Editing an antibody Fv against a DsrE family protein

The target is a DsrE family protein from Pygmaiobacter massiliensis: MIKAVFHIDDAERWQMVFKNVENLLAYYADKSELAQIEIVSNGNAVVPLAQKDVAFSAAVETLTQKDVLVCACANALRGWEISAKDLLPNVNIVPAGVVELVEKQRDGYAYIKP

The starting Fv, numbered sequentially along each of its chains, VH and VL: VH: QVQLVQSGAEVKKPGASVKVSCKASGYSFNRFAISWVRQAPGQGLEWMGVIRPSGRTTYAQKLQGRVTMTTDTSTSTAYMELRSLRSDDTAVYYCARVKHYQFDVWGQGTTVTVSS VL: DIQMTQSPSSLSASVGDRVTITCRASEDIDVYYSWYQQKPGKAPKLLIYAEDFLDTGVPSRFSGSGSGTDFTLTISSLQPEDFATYYCQQGHPGSTFGQGTKLEIK

All structures and binding outcomes here are computed predictions, not measurements.

Q: What happens with asparagine in place of VH Ser28, phenylalanine in place of VH Arg31, leucine in place of VH Phe32 and isoleucine in place of VL Tyr49?

A: Predicted binding is far weaker. The original residues hydrogen-bond to target Asp67 and Ile37 and rest against target Gln36, Leu69 and Ile93. The variant cannot be placed reliably, so its contacts are unknown.

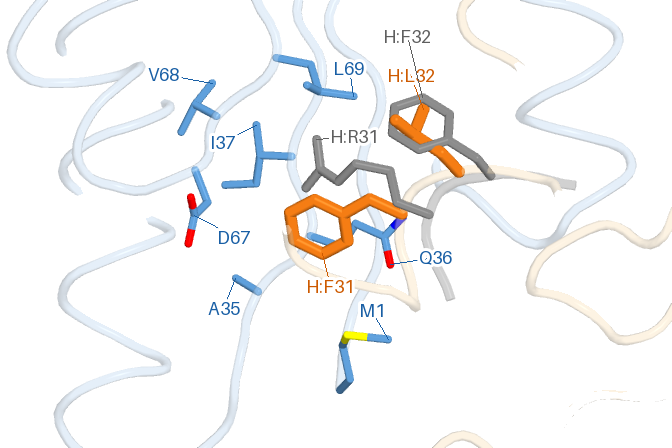
VH Phe31 and Leu32 near target Gln36, Asp67 and Leu69, with old side chains gray, new ones orange and the target blue. Only one of the repeated predictions is pictured each time, with dashes for its possible hydrogen bonds; only those that persist from model to model count as bonds in the text.

Q: What about phenylalanine in place of both VH Ser28 and VL Val31, histidine in place of VH Tyr101 and asparagine in place of VL Tyr32?

A: The set is predicted to be damaging. VH 28 trades its hydrogen bond to target Asp67 for packing. VL Phe31 lies against target Pro95 and Ala96, but VH 101 and VL 32 both lose target Val99, possibly uncovering a hydrophobic patch.

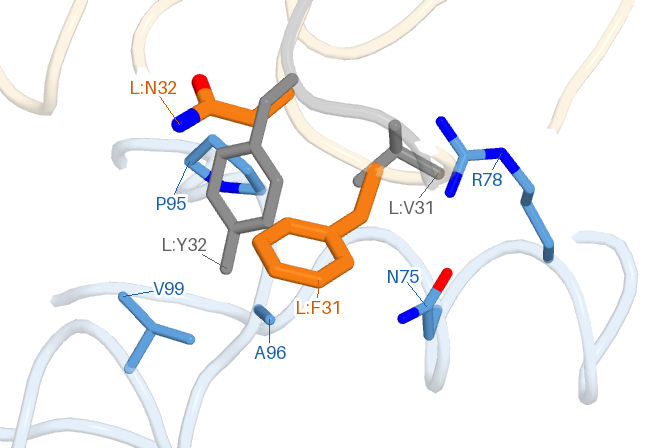
VL Phe31 and Asn32 near target Pro95, Ala96 and Val99.

Q: How does the Fv fare with asparagine in place of both VH Arg52 and VH Tyr101, leucine in place of VL Tyr32 and methionine in place of VL Phe53?

A: Predicted binding is much weaker. The tyrosines cover target Pro95 and Val99, and the phenylalanine covers target Ala74, Leu77, Ala84 and Ile93. Removing these rings together may be costly, but no dependable pose shows it.

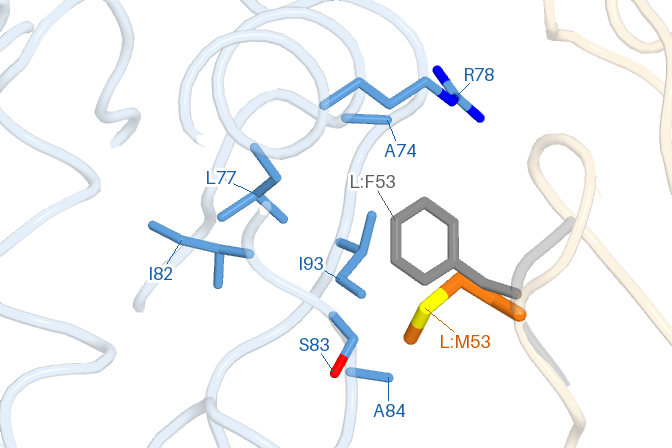
VL Met53, overlaid on the earlier pose, near target Leu77, Ala84 and Ile93.

Q: What does glutamate in place of VH Arg56 do?

A: It is predicted to be advantageous, and this variant becomes the incumbent. The arginine forms salt bridges with target Glu103 and Asp107 but sits near the positive target Arg106. Glutamate pairs with Arg106 instead, while VH Arg52 takes over both acids, though it too approaches Arg106. CDR-H2 now appears to match the mixed charges of this helix better.

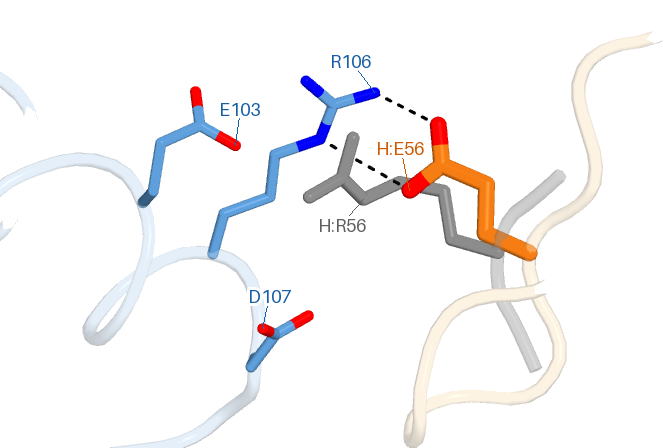
Glutamate in place of VH Arg56, near target Glu103, Arg106 and Asp107.

Q: And asparagine in place of VL Val31?

A: The edit is predicted to be tolerated, with no clear gain, and is not kept. Asparagine preserves the packing against target Pro95 and adds hydrogen bonds to its backbone and to target Asn75. These may only repay the cost of taking an amide out of water.

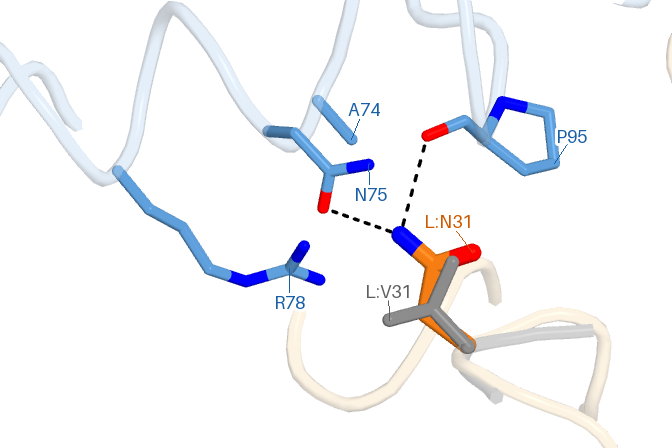
Asparagine in place of VL Val31, near target Asn75 and Pro95.

Q: What follows from lysine in place of VH Arg52, glycine in place of VH Ser54, alanine in place of VH Glu56 and arginine in place of VL Tyr49?

A: This is predicted to be severely damaging. Lysine keeps the salt bridge to target Asp107, but those to target Glu103 and Arg106 disappear, and VL Arg49 only grazes target Ile93. The dismantled charge network probably contributes.

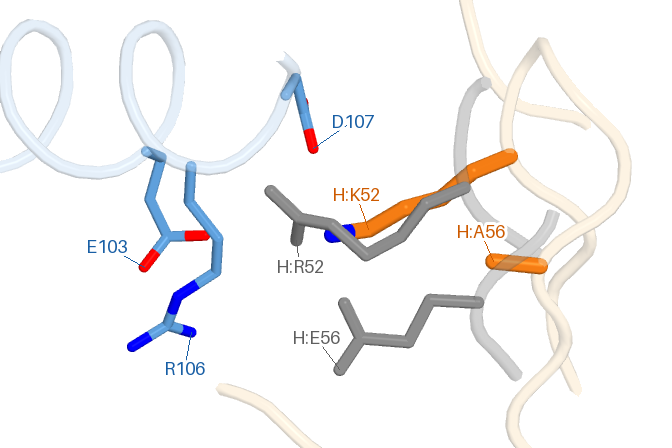
VH Lys52 and Ala56 with target Glu103, Arg106 and Asp107.

Q: What about lysine in place of VH Arg31, tyrosine in place of VH Phe32, arginine in place of VH Lys99 and tyrosine in place of VL Asp52?

A: Predicted binding is far weaker. The VH edits are chemically conservative, at positions facing target Asp67, Leu69 and Asn92, while the VL edit removes an acid paired with target Arg78. Without a trustworthy pose, the cause stays open.

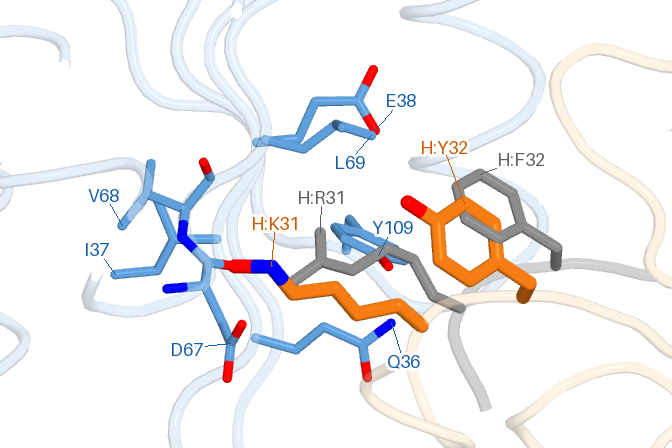
VH Lys31 and Tyr32 with target Gln36, Asp67 and Leu69.

Q: What comes of isoleucine in place of both VH Arg31 and VL Tyr32, methionine in place of VH Pro53 and glycine in place of VH Glu56?

A: Weaker binding is predicted. VL Ile32 still covers target Pro95 and Val99, but VH Ile31 offers target Asp67 only packing where arginine made polar bonds. Salt bridges to target Arg106 and Glu103 also go, so lost charge pairing is a plausible cause.

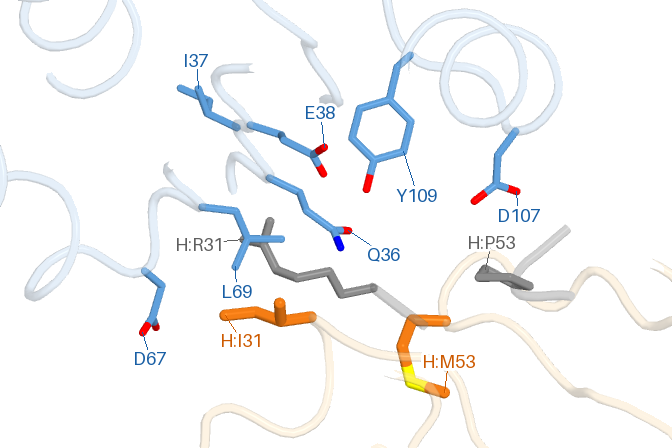
VH Ile31 and Met53 with target Asp67, Leu69 and Asp107.

Q: How about arginine in place of VH Glu56, leucine in place of VL Tyr33, alanine in place of VL Glu51 and aspartate in place of VL Gly91?

A: The combination is predicted to be damaging. VH Arg56 reclaims the target's acids from VH Arg52 and again crowds target Arg106, reversing the earlier gain. VL Ala51 gives up a salt bridge to target Arg78, and the other edited positions make no lasting contact.

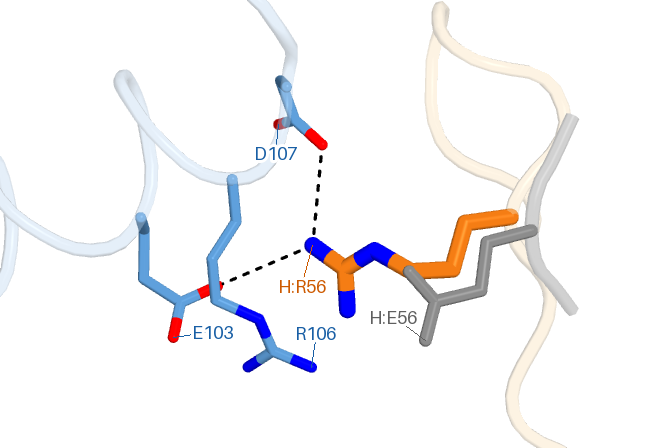
Arginine in place of VH Glu56, near target Glu103, Arg106 and Asp107.

Q: What happens with histidine in place of VH Arg31, alanine in place of VH Ser54, aspartate in place of VL Glu51 and leucine in place of VL Phe53?

A: Predicted binding is much weaker. Histidine loses the bonds to target Asp67, aspartate no longer engages target Arg78, and leucine merely skims the surface that phenylalanine covered. Alanine's new packing against target Asp107 apparently cannot compensate.

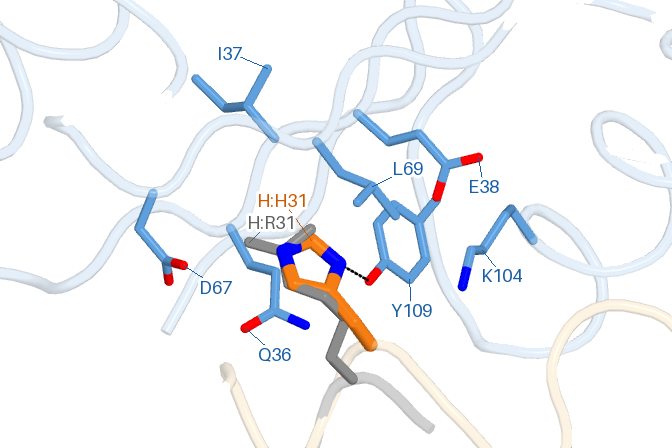
Histidine in place of VH Arg31, with target Gln36, Leu69 and Lys104.

Q: Within VL, what about leucine in place of Tyr32, isoleucine in place of Ala50, methionine in place of Glu51 and glutamine in place of Phe53?

A: These are predicted to be tolerated, leaving binding about level, and the incumbent stays. VL 50 and 51 lose their bonds to target Arg78, but methionine takes over target Ala74 and Leu77 from the phenylalanine, and isoleucine spans target Ile93 to Pro95. New hydrophobic packing may offset the losses.

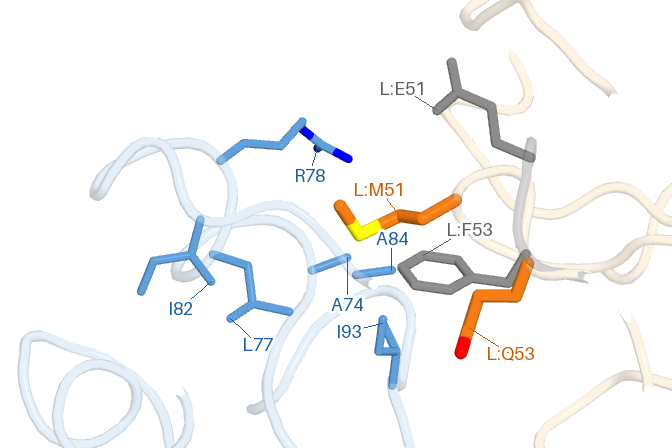
VL Gln53 and Met51 near target Leu77 and Ile93, with the old binder overlaid on the new pose.

Q: What does glutamine in place of VH Arg31 do?

A: Predicted binding is weaker. Glutamine still meets target Gln36 and the Asp67 backbone, but loses the Asp67 salt bridge, the bond to target Ile37 and the packing on target Leu69. Arginine's charge and reach seem useful in this setting.

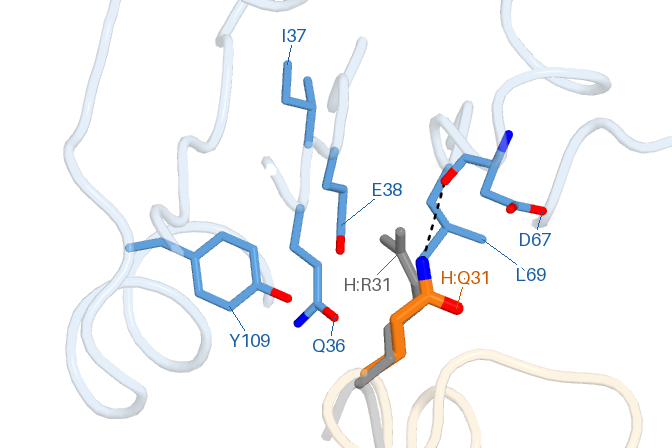
Glutamine in place of VH Arg31, with target Gln36, Asp67 and Leu69.

Q: And histidine in place of VH Arg52?

A: This edit is predicted to be damaging. Arginine bridges target Glu103 and Asp107 and leans on target Arg106, whereas histidine holds no stable contact. It is probably too short and too weakly charged.

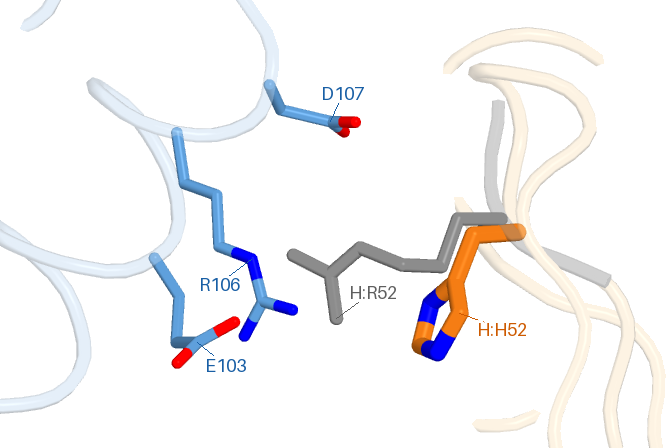
Histidine in place of VH Arg52, with target Glu103, Arg106 and Asp107.

Q: What follows from threonine in place of VH Asn30, asparagine in place of both VH Ser54 and VL Val31, and phenylalanine in place of VL Tyr32?

A: Predicted binding is stronger, making this the incumbent. Where their predecessors hardly reached the target, VH Thr30 hydrogen-bonds to target Gln36 and VH Asn54 to the target Arg106 backbone. VL Phe32 adds packing on target Ala96. VL Asn31 repeats the bonds that gave no clear gain alone, so the benefit likely needs its companions.

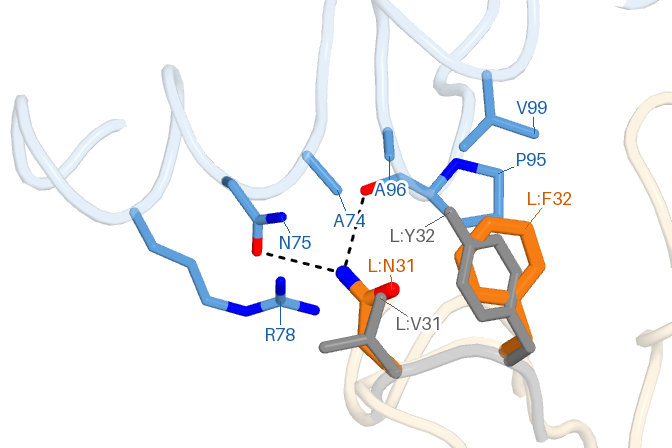
VL Asn31 and Phe32 near target Asn75, Pro95, Ala96 and Val99.

Q: Within VH, how about glycine in place of Thr30, lysine in place of Arg31, serine in place of Asn54 and phenylalanine in place of Tyr101?

A: Weaker binding is predicted. Lysine retains the salt bridge to target Asp67, but the edits remove side-chain hydrogen bonds to target Gln36 and Glu100 and to the target's Ile37 and Arg106 backbones. These losses may add up.

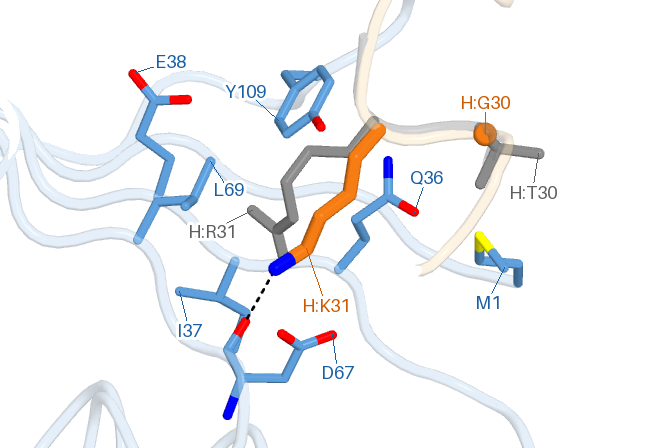
VH Lys31 and Gly30 near target Gln36, Ile37 and Asp67.

Q: What comes of histidine in place of VH Arg52, aspartate in place of VH Asn54, valine in place of VL Phe32 and phenylalanine in place of VL Tyr49?

A: The set is predicted to be highly damaging. Histidine again disengages, aspartate brings a like charge to target Asp107, and VH Glu56 loses target Arg106. Valine only brushes target Pro95, although VL Phe49 still covers target Ile93.

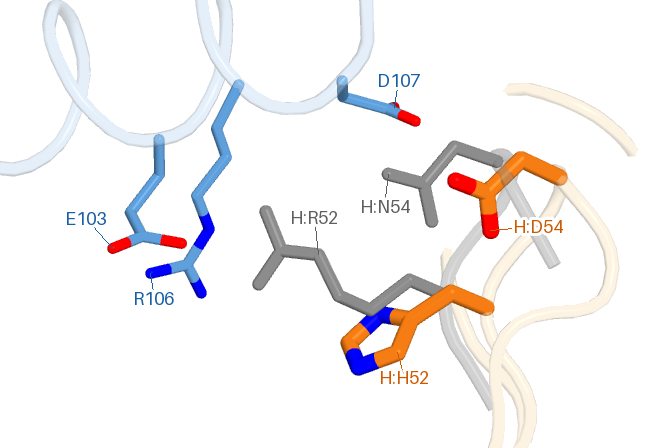
VH His52 and Asp54 with target Glu103, Arg106 and Asp107.

Q: What about glutamine in place of VH Arg31, histidine in place of VH Tyr101, lysine in place of VH Gln102 and aspartate in place of VL Gly91?

A: Together they are predicted to be advantageous, and the variant becomes the incumbent. VH His101 hydrogen-bonds to target Glu103, which loses its salt bridge with VH Arg52, while VH His100 takes over the tyrosine's bond to target Glu100. Glutamine, unfavorable alone, here keeps target Leu69 and hydrogen-bonds to target Asp67. The lysine scarcely meets the target and the aspartate makes no stable contact, so the contacts do not fully explain the gain.

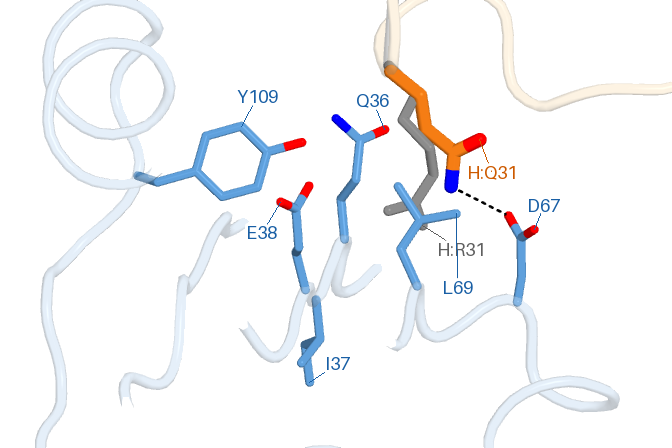
Glutamine in place of VH Arg31, near target Gln36, Asp67 and Leu69.

Q: What happens with aspartate in place of VH Ser28, isoleucine in place of both VH Phe32 and VL Tyr49, and leucine in place of VL Phe53?

A: Predicted binding is far weaker. VH 28 loses its hydrogen bond to target Asp67, perhaps through charge repulsion. The isoleucines lose target Leu69 and Ile93, and leucine gives up target Ala74 and Leu77, suggesting that the rings fill these spaces better.

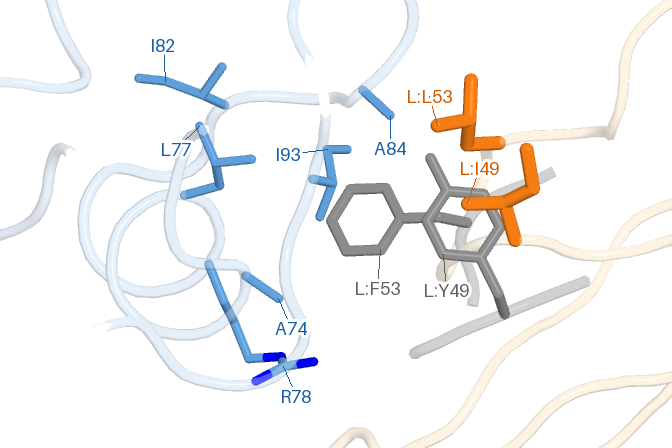
VL Leu53 and Ile49 with target Ala74, Leu77, Ala84 and Ile93.

The best design carries VH Thr30, Gln31, Asn54, Glu56, His101 and Lys102 with VL Asn31, Phe32 and Asp91. Its modeled interface is confident, and predicted binding is far stronger than at the start.

Its sequence: VH: QVQLVQSGAEVKKPGASVKVSCKASGYSFTQFAISWVRQAPGQGLEWMGVIRPNGETTYAQKLQGRVTMTTDTSTSTAYMELRSLRSDDTAVYYCARVKHHKFDVWGQGTTVTVSS VL: DIQMTQSPSSLSASVGDRVTITCRASEDIDNFYSWYQQKPGKAPKLLIYAEDFLDTGVPSRFSGSGSGTDFTLTISSLQPEDFATYYCQQDHPGSTFGQGTKLEIK

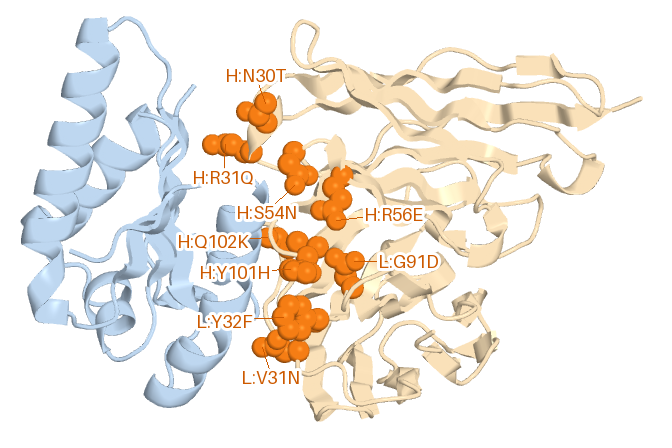
The final complex, with the target pale blue, the binder pale orange and changed side chains as orange spheres.

The predictions favor complementary charges at the target helix bearing Glu103, Arg106 and Asp107: arginine at VH 52 and glutamate at VH 56, each supported by a single edit. They also favor hydrogen-bonding side chains at VH 28, 30 and 31 for target Gln36 and Asp67, at VH 54 for the target Arg106 backbone, and at VH 100 and 101 for target Glu100 and Glu103. That evidence comes mostly from combined edits, and the preference at VH 31 depends on context.

On the target's hydrophobic surfaces, the predictions lean toward aromatic rings: VH 32 on Leu69, VL 32 on Pro95 and Val99, and VL 49 and 53 around Ile93. Acids at VL 51 and 52 suit target Arg78, although a more hydrophobic arrangement at VL 50 and 51 is tolerated. They disfavor acids facing target Asp67 or Asp107, shorter side chains at VH 52, and removing rings without replacing their packing.